The target is a protein from Photorhabdus luminescens subsp. laumondii TTO1 (genome segment 11/17).

Target sequence: MQKIRLWIISNYNYPVIVNNESLVVDIDTDKSIARFTVWDDLSCMLEILDVDTEKYIINERRELASDNEVIEAFKEFHSLLN

Starting nanobody, numbered sequentially along the chain: EVQLVESGGGLVQPGGSLRLSCAASGFTFSRNTMGWFRQAPGQEREFVALIKFFSGGTDYEDSAKGRFTISRDNAKNTVYLQMNSLKPEDTGVYFCAAGFGPSSDLYYYDYWGQGTQVTVSS

Predicted starting complex, target first:
């Protein structure tokens, strides 16, 4: 979790909220509301919602095996923001 | 530590009323859709009501419409379920849940309470 948090804050300026179970990044854009969540077991939830339609652009749970895989998932998540 | 703590359950006669409360901590309450689900013995956990964080809109399962009201107080980090005209079919454990999106599917809720028992019996 620490490596993932440090990487995100080094590469982006979003608030990162850490609790004892998960790391959460909430991102709002002009057109979307979004959340990236990762838990201690490296499961992740990638959620982007279009604010006008309230439909998901992405809504995926992933079971990942390493911090590097989580970092790649975050890059993919971020690339889908509009 | 994320916590959702339900209260207000009990034994009530058909036609009666109960008000459930769910006190939340350890996450940004105002950035979460809040929902109520119920589970009868031997049954799947089923959607009852939700209140969205981004629009304030509510949704209810069909049998709850007109009888139940979900509401939230962001200053108190608390979600409520007012249940009127209770029926034996409403009996079950009621769970508070927190999630991101506007869905009635339990898959989309990340945090769950332990539940409060509601029993509607003559």
């Amino acid at each position: 979790m620490q490596k993932i948090r440090l990487w995100i804050i080094s590469n982006y300026n979003y608030p990162v909220i850490v609790n004892n179970e998960s790391l959460v990044v909430d991102i709002d854009t002009d057109k979307s509301i979004a959340r990236f969540t990762v838990w201690d077991d490296l499961s992740c939830m990638l959620e982007i919602l279009d604010v006008d339609t309230e439909k998901y652009i992405i809504n995926e749970r992933r079971e990942l095996a390493s911090d590097n895989e989580v970092i790649e998932a975050f890059k993919e998540f971020h690339s889908l923001l509009n | 530590e994320v916590q959702l703590v339900e209260s207000g359950g009990g034994l009530v006669q058909p036609g009666g009323s109960l008000r459930l409360s769910c006190a939340a901590s350890g996450f940004t309450f105002s950035r979460n859709t809040m929902g109520w689900f119920r589970q009868a013995p031997g049954q799947e956990r089923e959607f009852v009501a939700l209140i969205k964080f981004f629009s304030g809109g509510t949704d209810y399962e069909d049998s709850a419409k007109g009888r139940f009201t979900i509401s939230r107080d962001n200053a108190k980090n608390t979600v409520y379920l007012q249940m009127n005209s209770l029926k034996p079919e409403d009996t079950g454990v009621y769970f508070c849940a927190a999630g991101f999106g506007p869905s009635s599917d339990l898959y989309y809720y990340d945090y769950w309470g332990q539940g409060t028992q509601v029993t509607v019996s003559s």

All structures and outcomes here are computed predictions, and none has been confirmed by experiment.

## Arginine at 101

The binder's Gly101 makes a backbone hydrogen bond to the target's Tyr56. Is it true that a variant with arginine in place of Gly101 binds about as well as the starting design?

No, it is predicted to bind worse. Arg101 rests against Tyr56 without the hydrogen bond, and the binder's Pro102 and Tyr108 lose packing contacts. A long side chain probably displaces this loop, CDR3, so glycine stays.

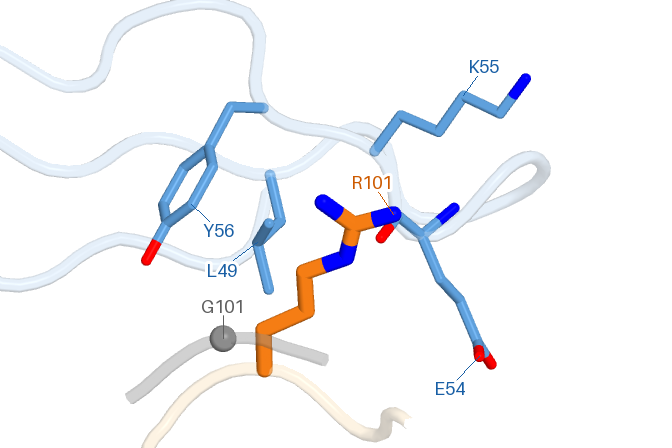
Arginine (orange) in place of Gly101 (gray), with the target's Leu49, Glu54 and Tyr56 in blue. Only one of the repeated predictions is pictured each time, with dashes for its possible hydrogen bonds; the discussion ignores those that don't recur across predictions.

## Tyrosine at 100

The binder's Phe100 lies against the target's Ile33, Ala34, Arg35, Glu47, Leu49 and Tyr56. Is complex formation favoured or disfavoured by tyrosine in place of Phe100?

Disfavoured, in the prediction. Tyrosine hydrogen-bonds to the backbone of Ala34 but loses Ile33, Leu49 and Tyr56. Accommodating its hydroxyl seems to cost more in packing than the bond returns, and phenylalanine is kept.

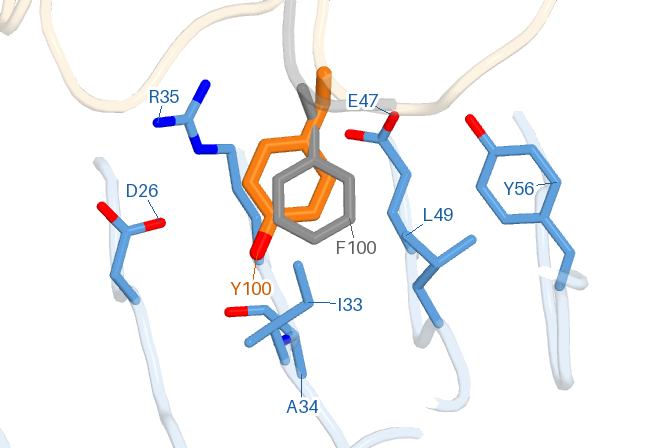
Tyrosine in place of Phe100, with the target's Ile33, Ala34, Arg35, Glu47, Leu49 and Tyr56.

## Arginine at 107

Further along CDR3, Tyr107 leans on the target's Arg61. What is arginine in place of Tyr107 likely to do to binding?

It is predicted to enhance it, and this variant becomes the working design. Arg107 has no lasting target contact, while the binder's Asp110 loses its salt bridge to Arg61 and Pro102 leaves the target's Tyr56. However, the binder's Val2 now reaches the target's Asn19 and Asn20, and its Tyr111 hydrogen-bonds to Asn19. Removing the ring may let the nanobody settle differently.

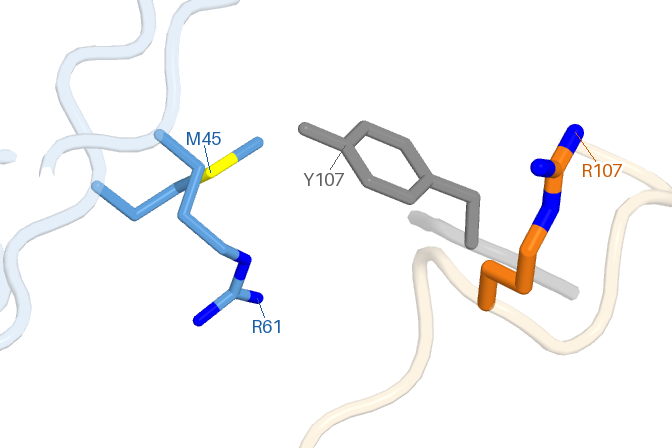
Arginine in place of Tyr107, with the target's Met45 and Arg61.

## Glutamate at 101

In the working design, Gly101 only grazes the target's Glu47, Leu49 and Tyr56. With glutamate in place of Gly101, is binding tightened or loosened?

Greatly loosened, by the look of the prediction, so glycine remains. No reliable bound structure emerges to explain why. The loop may need glycine's small size or its unusual backbone freedom.

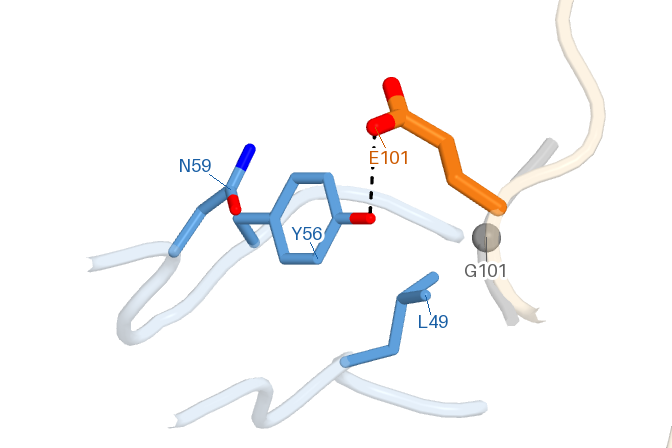
Glutamate in place of Gly101, with the target's Leu49, Tyr56 and Asn59.

## Asparagine at 108

Tyr108 in CDR3 sits against the target's Met45 and Asn59 and hydrogen-bonds to the latter. What does asparagine in place of Tyr108 do to affinity?

It leaves predicted affinity about where it is, and the working design is unchanged. The small amide preserves the bond to Asn59, though the ring's packing goes and the binder's Glu1 and Val2 lose their contacts. The hydrogen bond may matter more here than the ring.

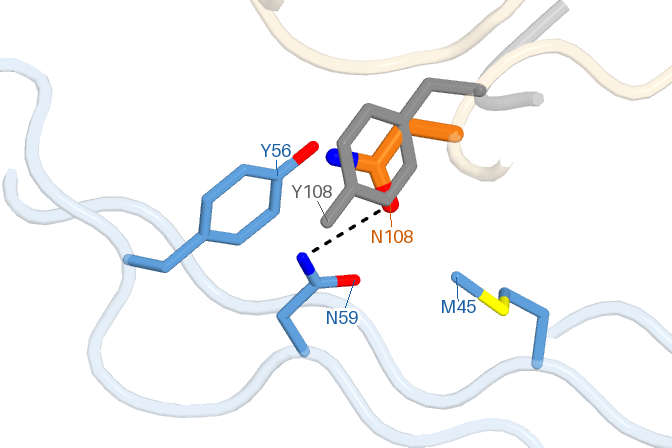
Asparagine in place of Tyr108, with the target's Met45, Tyr56 and Asn59.

## Tyrosine at 28

Thr28, in the binder's CDR1, just brushes the target's Ile17. Do the working design and a variant with tyrosine in place of Thr28 bind about equally?

No, the variant's modelled binding is weaker, and threonine stays. The ring scarcely reaches the target's Asp26, while the binder's Glu1, Val2 and Pro102 lose packing. The added bulk seems to disturb the fit while offering little in return.

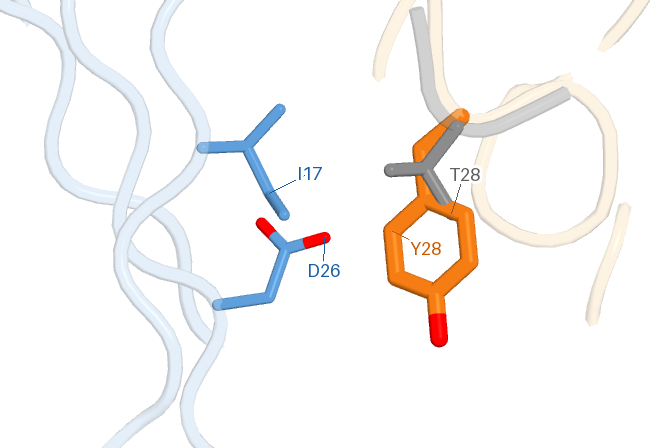
Tyrosine in place of Thr28, with the target's Ile17 and Asp26.

## Aspartate at 111

Tyr111, at the end of CDR3, hydrogen-bonds to the target's Asn19 and Ser22 and rests on its Glu21. Does aspartate in place of Tyr111 favour or disfavour the complex?

It is predicted to disfavour it strongly and is dropped. Asp111 finds no stable partner, and the binder's Glu1 and Val2 lose their hold on the target's Asn19 and Asn20. Aspartate is probably too short to replace tyrosine's bonds, and Glu21 may repel it.

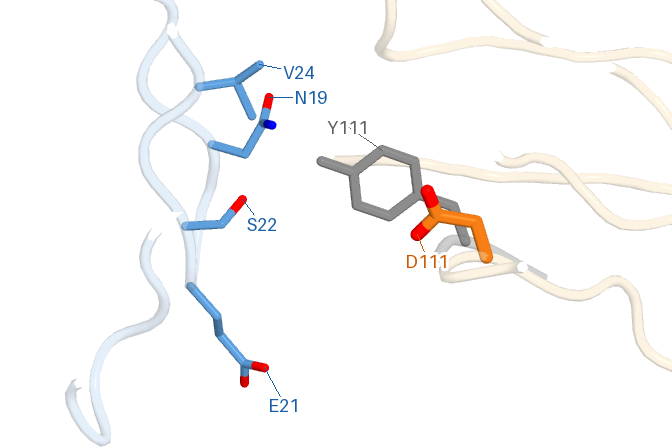
Aspartate in place of Tyr111, with the target's Asn19, Glu21 and Ser22.

## Tyrosine at 32

Asn32 in CDR1 hydrogen-bonds to the target's Arg35. How is tyrosine in place of Asn32 likely to affect binding?

It is expected to diminish it, so asparagine is retained. The ring lies against Arg35 without a hydrogen bond, the binder's Arg31 comes close to that same positive charge, and its Val2 loses a bond to the target's Asn20. A compact polar partner appears to suit Arg35 better.

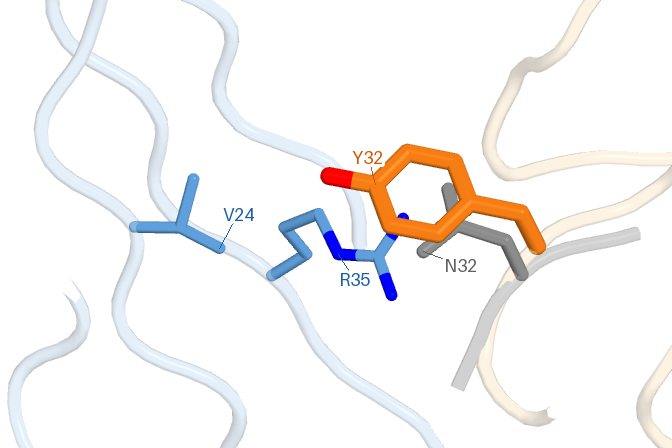
Tyrosine in place of Asn32, with the target's Val24 and Arg35.

## Leucine at 54

Phe54, in the binder's CDR2, contacts the target's Ile33, Leu49 and Glu54. Does leucine in place of Phe54 tighten or loosen binding?

It tightens predicted binding, and the mutation joins Arg107 in the working design. Leu54 fits against the target's Ile33, Val51 and Glu54, while the binder's Phe53 takes over Leu49. Both binder residues now make backbone hydrogen bonds to Glu54, although the binder's Lys52 trades its salt bridge there for packing. A smaller hydrophobic side chain plausibly lets the loop sit closer.

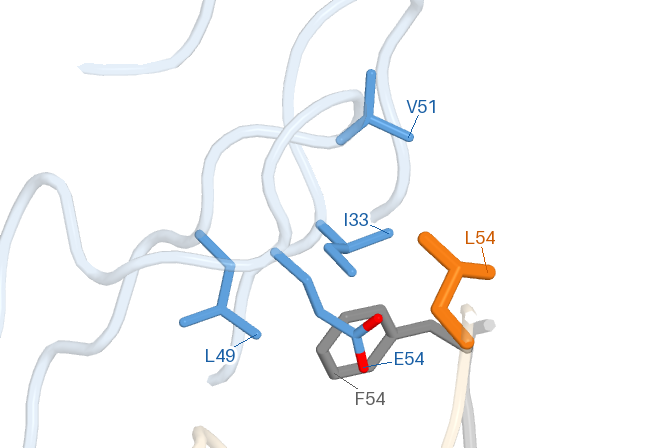
Leucine in place of Phe54, with the target's Ile33, Leu49, Val51 and Glu54.

## Tryptophan at 110

Asp110 in CDR3 touches the target's Trp39 and lies near the like charge of its Glu47. What happens to affinity with tryptophan in place of Asp110?

Computed affinity hardly moves, and aspartate stays. Tryptophan removes the charge pairing, keeps Trp39 and reaches the target's Met45, as does the binder's Tyr108. The contacts do not explain why these apparent gains bring no benefit.

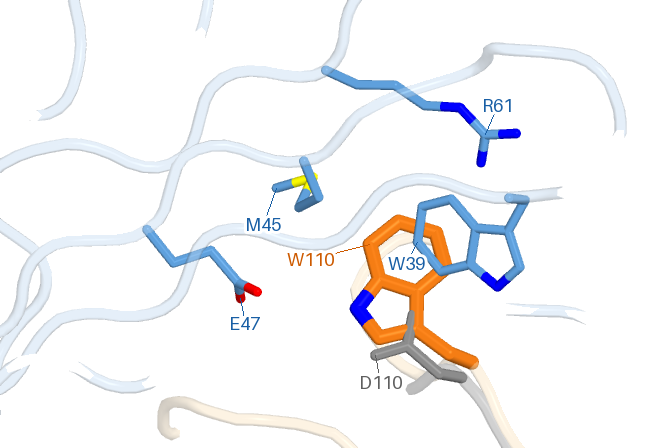
Tryptophan in place of Asp110, with the target's Trp39, Met45 and Glu47.

## Tryptophan at 31

Arg31 in CDR1 forms salt bridges with the target's Asp26 and Asp28, and its backbone bonds to the target's Arg35. Is binding about the same with tryptophan in place of Arg31?

No, it is predicted to be far worse, and the binder cannot be placed with confidence. A bulky neutral ring cannot pair with the aspartates as arginine does, which is the likely cause. Arginine is kept.

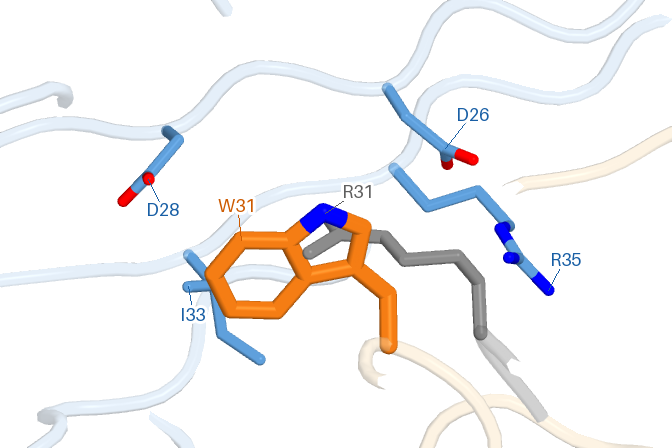
Tryptophan in place of Arg31, with the target's Asp26, Asp28 and Arg35.

## Aspartate at 107

The working design's Arg107 now makes a backbone hydrogen bond to the target's Arg61. Is complex formation helped or hindered by aspartate in place of Arg107?

Neither, as modelled, so arginine remains. Asp107 makes only glancing contact with Arg61. Since reversing the charge changes so little, the earlier gain here probably comes from removing tyrosine.

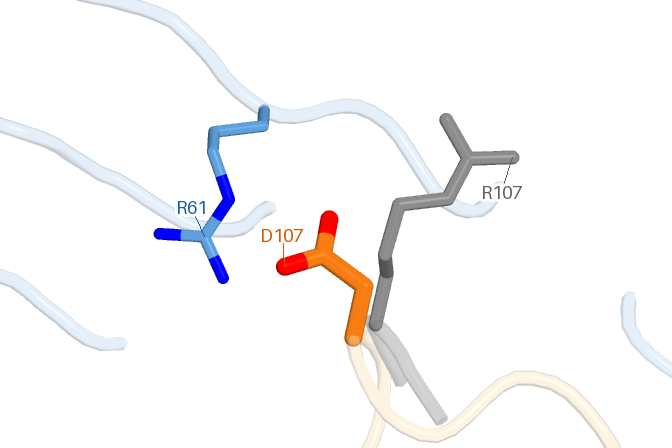
Aspartate in place of Arg107, with the target's Arg61.

## Arginine at 101, with Leu54 and Arg107

In the current working design, the backbone of Gly101 bonds to the target's Tyr56. What is arginine in place of Gly101 likely to do in this setting?

It is predicted to diminish binding sharply, and no dependable bound arrangement appears. Glycine stays. Side chains of either charge fare poorly here, which points to limited room or backbone shape as the constraint.

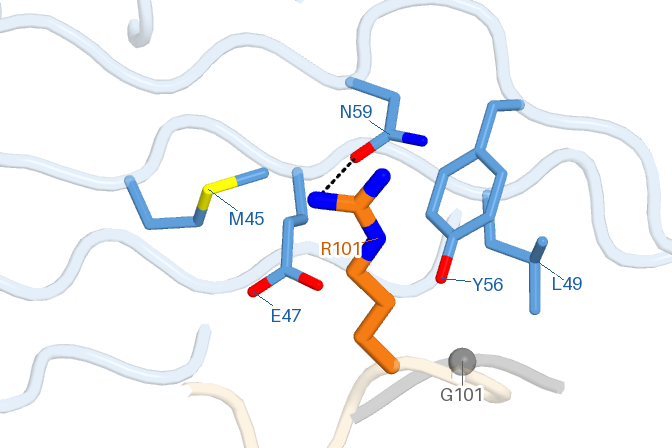
Arginine in place of Gly101, with the target's Glu47, Leu49 and Tyr56.

## Asparagine at 108, with Leu54

The binder's Tyr108 now rests on the target's Tyr56 and Asn59, still hydrogen-bonding to Asn59. With asparagine in place of Tyr108, is binding tighter or looser?

Tighter, according to the prediction, and the working design takes up the mutation. Asn108 keeps the hydrogen bond and sheds the packing, which does not itself explain the gain. The same mutation is neutral alongside Phe54, so its value appears to depend on Leu54.

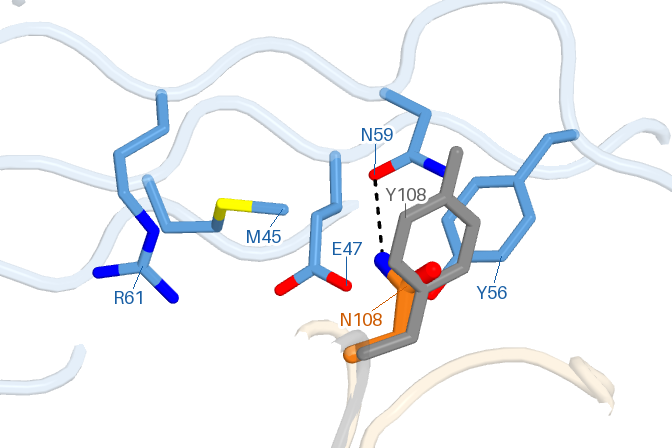
Asparagine in place of Tyr108, with the target's Met45, Tyr56 and Asn59.

## Arginine at 102

Pro102 in CDR3 only skims the target's Leu49, Glu54 and Tyr56. What does arginine in place of Pro102 do to affinity?

It greatly reduces predicted affinity and leaves the binder's position uncertain, so proline is retained. Proline restricts the backbone and may hold the loop in shape despite making little contact itself.

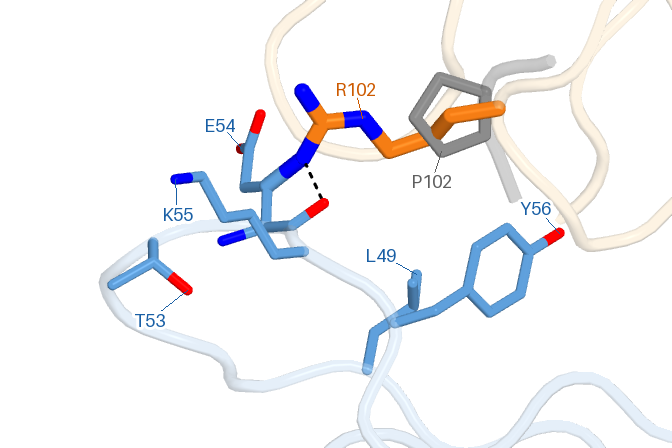
Arginine in place of Pro102, with the target's Leu49, Glu54 and Tyr56.

## Arginine at 54

The binder's Leu54 sits against the target's Val51 and Glu54, with a backbone hydrogen bond to the glutamate. Does a variant with arginine in place of Leu54 bind about as well as the working design?

No, it is predicted to bind worse, and leucine stays. Arg54 touches the target's Ile33, Val51 and Glu54 but forms no salt bridge, and the backbone bonds from binder positions 53 and 54 disappear. Like phenylalanine, arginine may be too large for the loop to sit close.

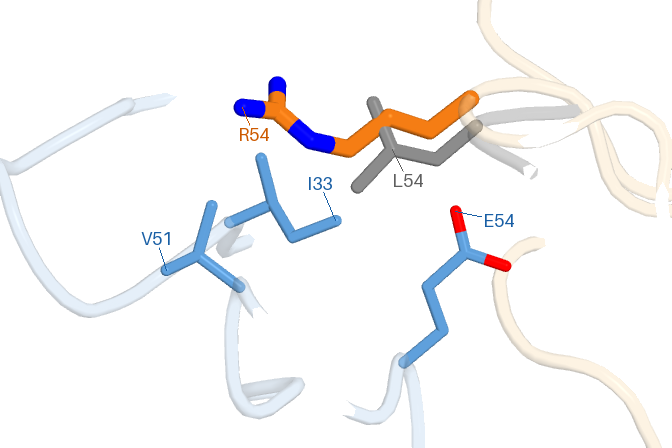
Arginine in place of Leu54, with the target's Ile33, Val51 and Glu54.

## The final design

Which variant comes out best overall?

It has leucine in place of Phe54, arginine in place of Tyr107 and asparagine in place of Tyr108. It is predicted to bind far better than the starting design, with a confidently modelled interface.

Final sequence: EVQLVESGGGLVQPGGSLRLSCAASGFTFSRNTMGWFRQAPGQEREFVALIKFLSGGTDYEDSAKGRFTISRDNAKNTVYLQMNSLKPEDTGVYFCAAGFGPSSDLRNYDYWGQGTQVTVSS

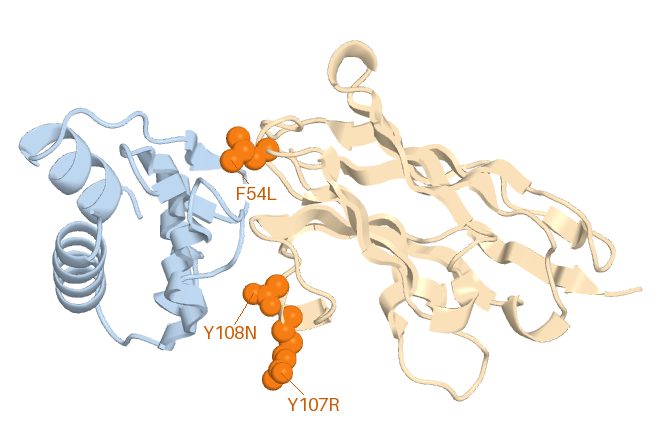
The final complex, with the target pale blue, the binder pale orange and the side chains that differ from the start as orange spheres.

## What the target wants

What do the predictions favour in a binder?

In CDR1, they favour arginine at 31 to pair with the target's Asp26 and Asp28, and a compact polar residue at 32 for its Arg35. In CDR2, they favour a medium-sized hydrophobic residue at 54, beside the target's Val51, with the loop backbone bonding to its Glu54.

In CDR3, they favour phenylalanine at 100 against the target's Ile33 and Leu49, followed by glycine and proline. Tyrosine at 111 reaches the target's Asn19, and position 108 supplies a hydrogen bond to its Asn59, with asparagine preferred once Leu54 is present. There is more latitude at 107, which accepts either charge, and at 110, where aspartate and tryptophan do about equally well.

The predictions weigh most heavily against long charged side chains at binder positions 101 and 102, tryptophan at 31 and aspartate at 111. They also discourage tyrosine at 28, 32, 100 and 107, and larger residues at 54.